# A nanobody against alkylated DNA repair dioxygenase AlkB

Target sequence (AlkB, possibly a single domain): MTERFVSRHDEPLTSNDLEICQRALDGILARLKVGKDTEEAQRAAAIIIELYRQGVHQDKQLVELAAVARGVGNPD

Starting nanobody, numbered sequentially rather than by an antibody scheme: QVQLVESGGGLVQPGGRLRLSCAASGFTTDYYVVQWYRQSPGTERELVAAIAVRYSLADYGDSVKGRFTISRDNAKTTVYLEMNSLKPEDTATYYCSAARGGVEYWGRGTQVTVSS

All structures and binding effects described here were inferred by computation, and none was measured.

## The loops facing the target's helices

The first candidate changed binder tyrosine 31 to leucine and arginine 54 to phenylalanine. Both had rested on target Gln22, with the tyrosine hydrogen-bonded and the arginine salt-bridged to Asp26. The predicted verdict was an impaired binder. No reliable bound structure emerged, perhaps because Asp26 lost two polar partners at once.

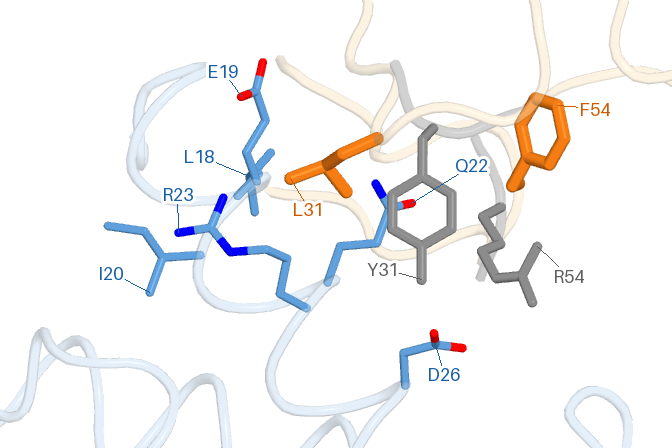
Tyrosine 31 to leucine and arginine 54 to phenylalanine, overlaid on the parent's pose, with old side chains gray, new ones orange and target residues, including Gln22 and Asp26, blue. Only one of the repeated predictions is pictured each time, with dashes for its possible hydrogen bonds; only those that persist from model to model count as bonds in the text.

Next came tyrosine 55 to phenylalanine and aspartate 59 to asparagine. The tyrosine had lain against target Gln22, Leu25, Asp26, Leu29 and Lys36, hydrogen-bonding to Asp26, while the aspartate held Arg53 and the Leu13 backbone. Engineered into the parent sequence, these mutations greatly loosened predicted binding. The complex was left undefined, suggesting that the hydroxyl, the charge or both mattered.

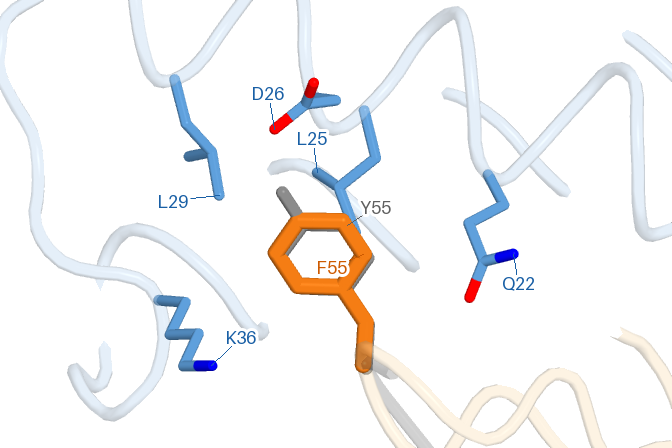
Tyrosine 55 to phenylalanine, beside target Leu25, Asp26 and Leu29.

Tyrosine 31 to isoleucine was paired with glycine 101 to leucine, altering a partner of target Asp26 and a residue whose backbone bonded to Glu19. According to the prediction, the binder became far worse at holding the target. Its placement was uncertain; a lost hydrogen bond or a stiffer CDR3 loop could have been responsible.

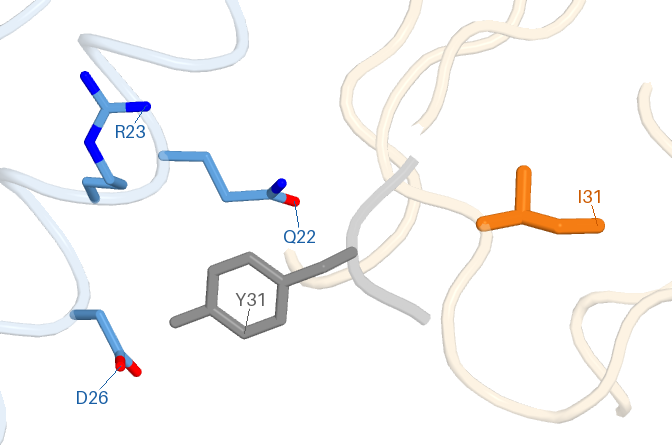
Tyrosine 31 to isoleucine, overlaid on the parent's pose near target Gln22 and Asp26.

Aspartate 59 to asparagine neutralized the partner of target Arg53, while alanine 99 to tyrosine enlarged a residue that grazed Ser15 and Glu19. The changes seemed to hurt modelled binding. No dependable geometry resulted, so the missing salt bridge and crowding by the ring both remained possible causes.

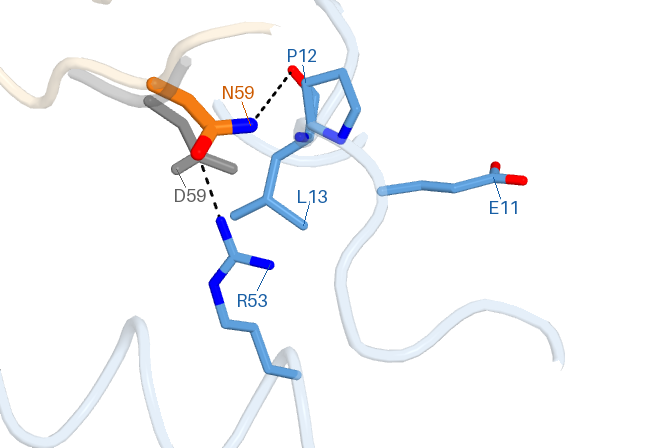
Aspartate 59 to asparagine, near target Leu13 and Arg53.

Tyrosine 55 to valine and leucine 57 to arginine replaced two residues covering target Gln22 and Leu25, the leucine also reaching Cys21 and Ala45. Introducing them brought a steep decline in predicted binding. The nanobody found no settled position, plausibly because a largely nonpolar patch lost a ring and was offered a charge.

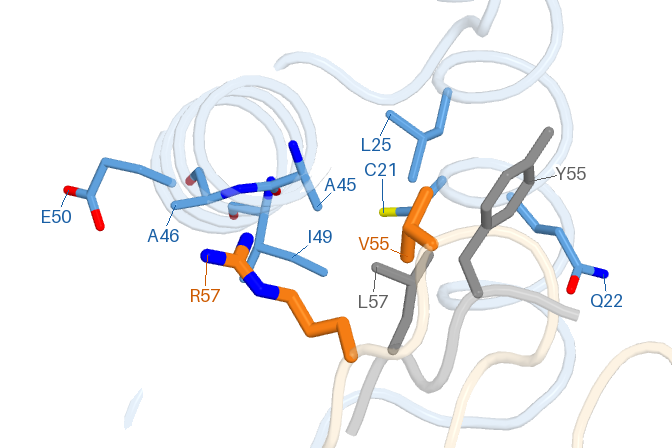
Tyrosine 55 to valine and leucine 57 to arginine, overlaid on the parent's pose by target Leu25, Ala45 and Ile49.

Tyrosine 55 to serine removed the ring spanning target Leu25 and Leu29, and glycine 102 to glutamate altered a residue skirting Glu19. The computed verdict was impaired binding, with no trustworthy arrangement of the partners. Serine was probably too short to stand in for tyrosine, and the glutamate may have repelled Glu19.

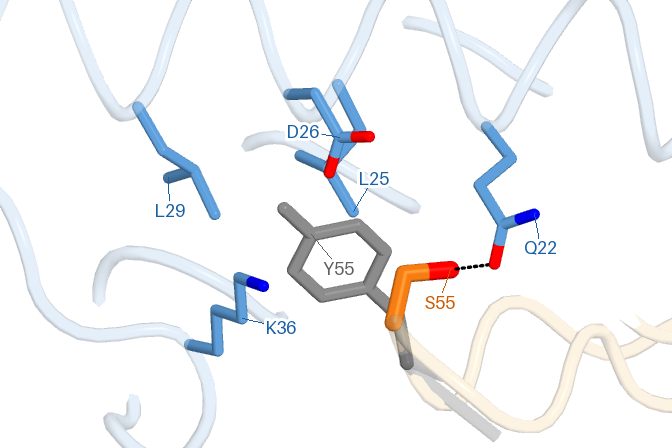
Tyrosine 55 to serine, beside target Leu25, Asp26 and Leu29.

## Around target Gln22, Asp26 and Lys36

Still on the starting sequence, tyrosine 31 to arginine and arginine 54 to phenylalanine replaced two partners of target Gln22 and Asp26. Together, the mutations greatly tightened predicted binding, and this candidate became the parent sequence. Binder Arg31 formed a salt bridge with target Asp26 and a backbone hydrogen bond to Gln22, while binder Phe54 leaned on target Lys36. The first candidate differed only in having leucine at 31, so arginine there was decisive in this pairing, probably by replacing the positive charge removed from 54.

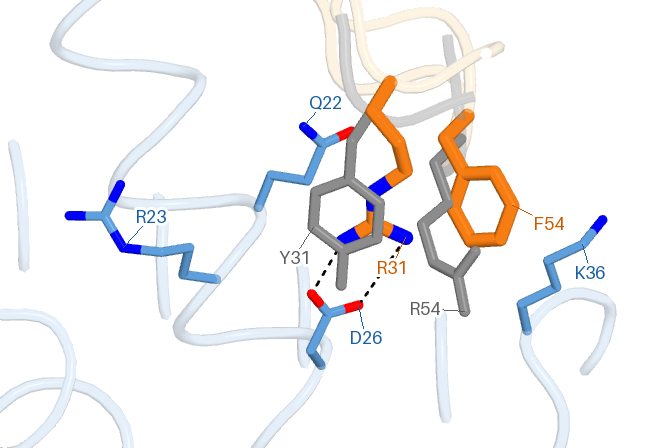
Tyrosine 31 to arginine and arginine 54 to phenylalanine, with target Gln22, Asp26 and Lys36.

Phenylalanine 54 to leucine altered the contact with target Lys36, and glycine 102 to phenylalanine enlarged a residue now brushing Asn16. The prediction made this binder worse at holding the target. The leucine still met Lys36, and the new ring found no lasting partner. A smaller surface at 54 or lost flexibility at 102 may have been the cost.

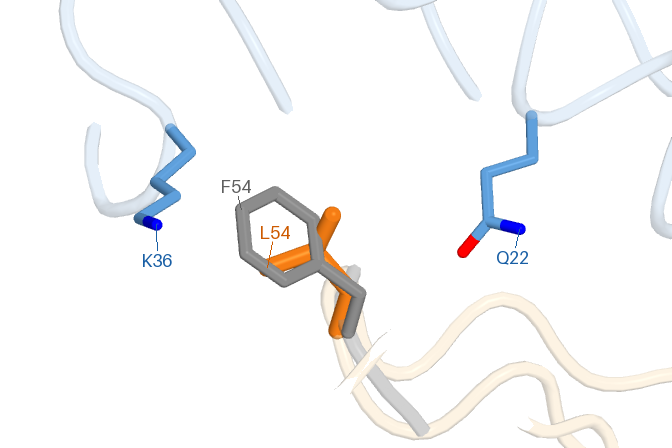
Phenylalanine 54 to leucine, near target Gln22 and Lys36.

Alanine 52 to leucine accompanied leucine 57 to phenylalanine. The alanine had scarcely reached target Leu18 and Gln22, whereas the leucine sat against Leu18, Cys21 and Ala45. The changes seemed to do little to predicted binding and were not kept. Binder Leu52 engaged target Leu18 and Gln22, and the ring met Ala45, Ala46 and Ile49, but binder Asp59 lost its hydrogen bond to target Leu13. Gains and losses apparently cancelled.

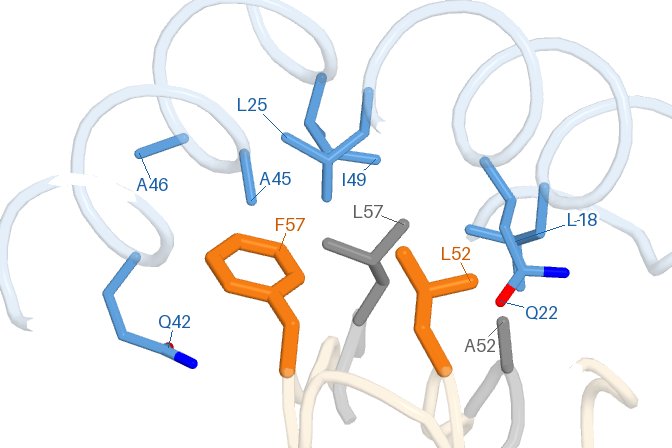
Alanine 52 to leucine and leucine 57 to phenylalanine, with target Leu18, Ala45 and Ile49.

## From the target's Leu13 loop along the adjoining helix

Threonine 29 to serine changed a residue with no persistent target contact, and glutamine 35 to serine shortened one that bonded to the backbone of target Ser15. Introducing them gave an improvement in predicted binding, and both entered the parent sequence. Neither serine held the target steadily, so the contacts did not explain the gain.

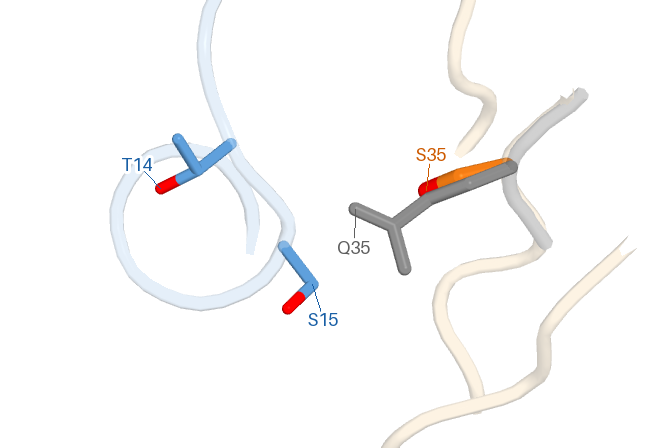
Glutamine 35 to serine, near target Thr14 and Ser15.

Valine 33 to threonine altered a contact with target Ser15 and Leu18, and phenylalanine 54 to glutamine one with Lys36. The predicted verdict was a severely impaired binder. The threonine retained only Ser15, the glutamine merely skimmed Gln22 and Lys36, and binder Leu57 slipped off target Leu18. Polar groups likely served these hydrocarbon contacts poorly.

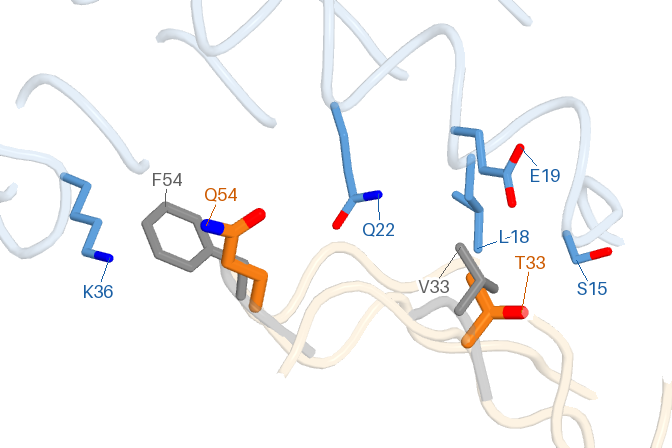
Valine 33 to threonine and phenylalanine 54 to glutamine, with target Ser15, Leu18 and Lys36.

Alanine 50 to methionine extended a residue just within reach of target Leu13 and Leu18, while aspartate 59 to tyrosine replaced the partner of Arg53. Built into the parent sequence, the mutations loosened modelled binding. The methionine contacted target Leu13, Thr14 and Leu18, and the tyrosine lay against Pro12, Leu13 and Arg53, keeping the backbone bond. The added packing may not have repaid the lost salt bridge.

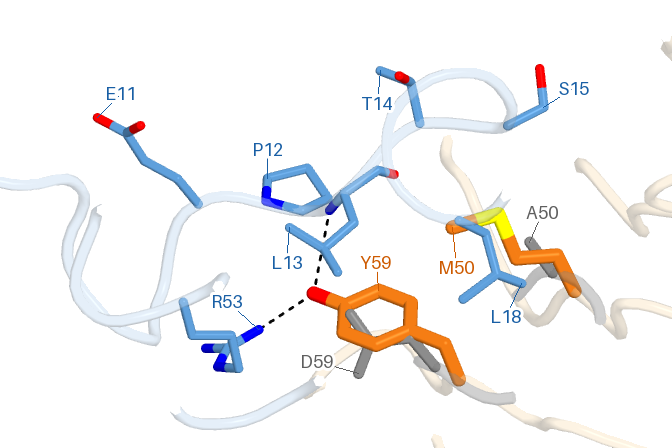
Alanine 50 to methionine and aspartate 59 to tyrosine, with target Leu13, Leu18 and Arg53.

Phenylalanine 54 to threonine and tyrosine 55 to threonine removed both rings touching target Lys36, the second also covering the helix around Asp26. By the prediction, the binder held the target far less well. Binder Thr54 still reached target Lys36, but the threonine at 55 kept only Leu25 and lost the Asp26 hydrogen bond. A short side chain presumably could not span this patch.

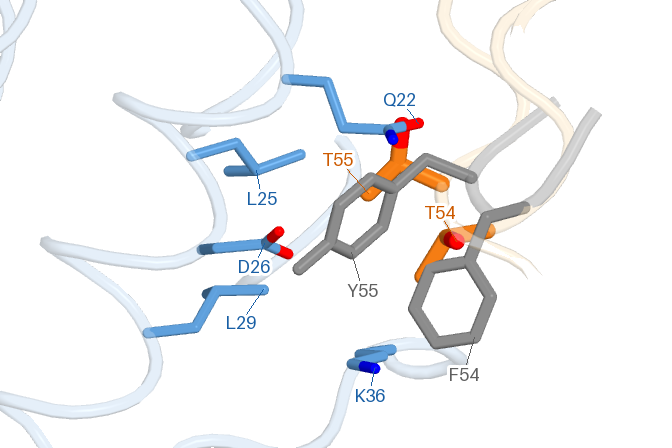
Phenylalanine 54 and tyrosine 55 each to threonine, beside target Leu25, Asp26 and Lys36.

Alanine 50 to tyrosine and alanine 99 to tryptophan enlarged residues lying lightly against target Leu13 and Leu18, and Ser15 and Glu19, respectively. The changes seemed to hurt predicted binding badly. No credible complex formed, possibly because these spaces could not accommodate such large rings.

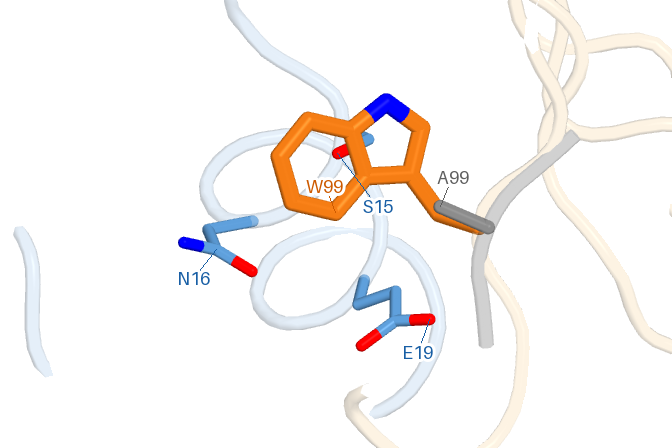
Alanine 99 to tryptophan, overlaid on the parent's pose near target Ser15 and Glu19.

Alanine 50 to lysine, at the fringe of target Leu13 and Leu18, joined tyrosine 55 to histidine, on the patch around Asp26. Their introduction produced a large decline in computed binding, and the bound orientation was unresolved. A charge among leucines, a smaller ring at 55, or both could account for it.

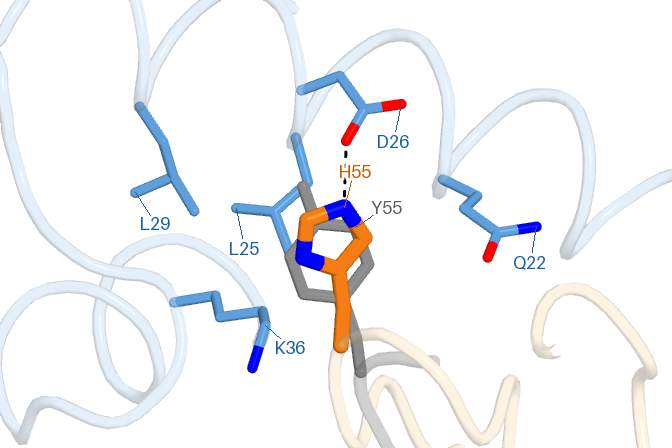
Tyrosine 55 to histidine, beside target Leu25, Asp26 and Leu29.

## The helical face around target Leu18 and Glu19

Arginine 31 to lysine varied the salt bridge to target Asp26, and valine 33 to isoleucine the contact with Ser15 and Leu18. The predicted verdict was a roughly equivalent binder, and the parent sequence stood. The lysine preserved the bridge and the isoleucine added target Glu19, although binder Leu57 lost target Leu18 and Cys21. Conserving charge and hydrophobicity apparently sufficed.

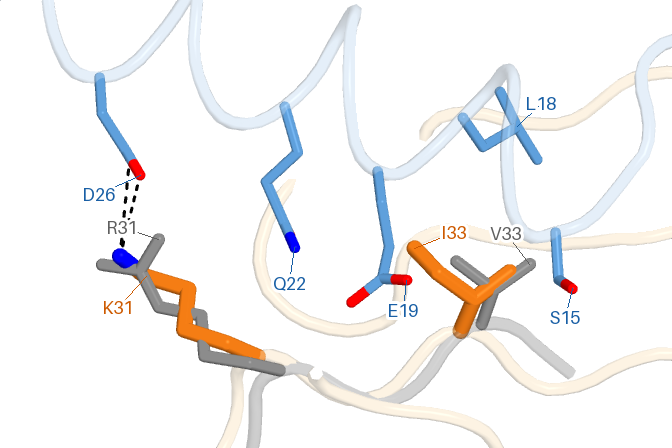
Arginine 31 to lysine and valine 33 to isoleucine, with target Leu18, Glu19 and Asp26.

Alanine 99 to serine changed a residue bordering target Ser15 and Glu19, and glycine 102 to phenylalanine one that now lacked a stable contact. Placed in the parent sequence, the mutations loosened predicted binding. The serine gained a hydrogen bond to target Ser15, while the ring again found no partner. The contacts left the decline unexplained, though every candidate replacing this glycine had fared worse, hinting at a need for flexibility.

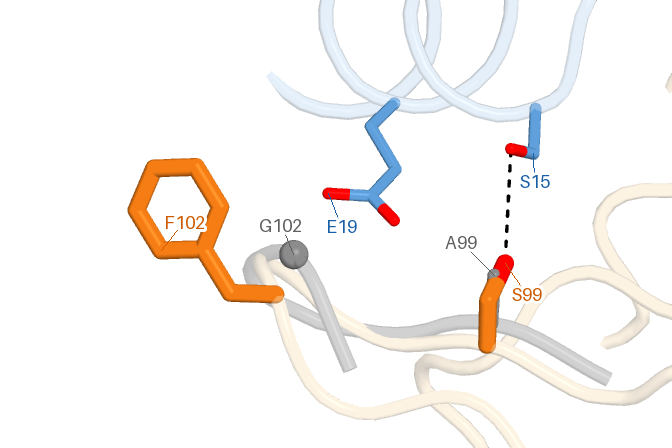
Alanine 99 to serine and glycine 102 to phenylalanine, near target Ser15 and Glu19.

Arginine 31 to tyrosine reverted the partner of target Asp26, and leucine 57 to isoleucine reshaped a residue nestled against Leu18, Cys21, Ala45 and Ile49. According to the prediction, the binder became far worse at holding the target. The tyrosine hydrogen-bonded to target Asp26 and Lys36, and the isoleucine kept only Ala45 and Ile49. The lost salt bridge, the altered branching or both were likely responsible.

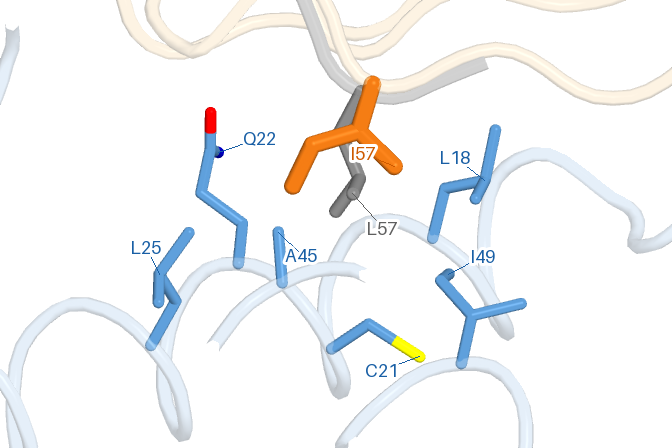
Leucine 57 to isoleucine, with target Leu18, Cys21, Ala45 and Ile49.

## The whole interface

The best design carried threonine 29 to serine, tyrosine 31 to arginine, glutamine 35 to serine and arginine 54 to phenylalanine. It was predicted to bind far better than the starting nanobody, with moderate confidence in its modelled interface.

Final sequence: QVQLVESGGGLVQPGGRLRLSCAASGFTSDRYVVSWYRQSPGTERELVAAIAVFYSLADYGDSVKGRFTISRDNAKTTVYLEMNSLKPEDTATYYCSAARGGVEYWGRGTQVTVSS

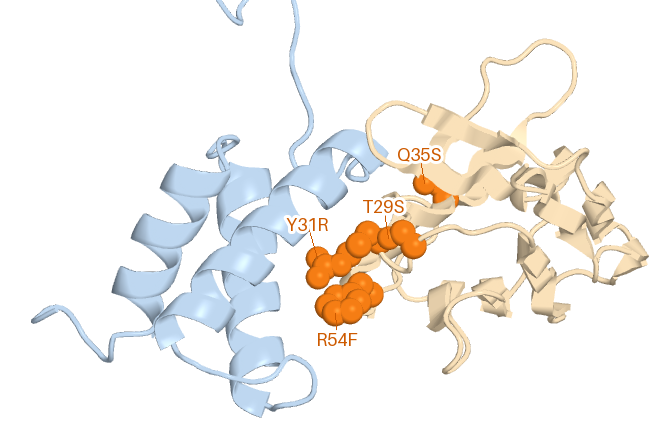
The final complex, with the target pale blue, the binder pale orange and the mutated side chains as orange spheres.

The predictions favored a binder that met target Asp26 with arginine or lysine at 31 and tyrosine at 55, and target Arg53 with aspartate at 59. They favored nonpolar side chains alongside these: valine or isoleucine at 33 over target Leu18, phenylalanine at 54 against Lys36, and leucine at 57 between the helices. Small residues were preferred at 50 and 99, glycine at 101 and 102, and serines, as a pair, at 29 and 35.

Because mutations came in pairs, most of these preferences remained inferences. On that evidence, the predictions argued against shrinking binder Tyr55, neutralizing either salt bridge, putting polar or charged groups on the hydrophobic patches, and adding bulk to CDR3.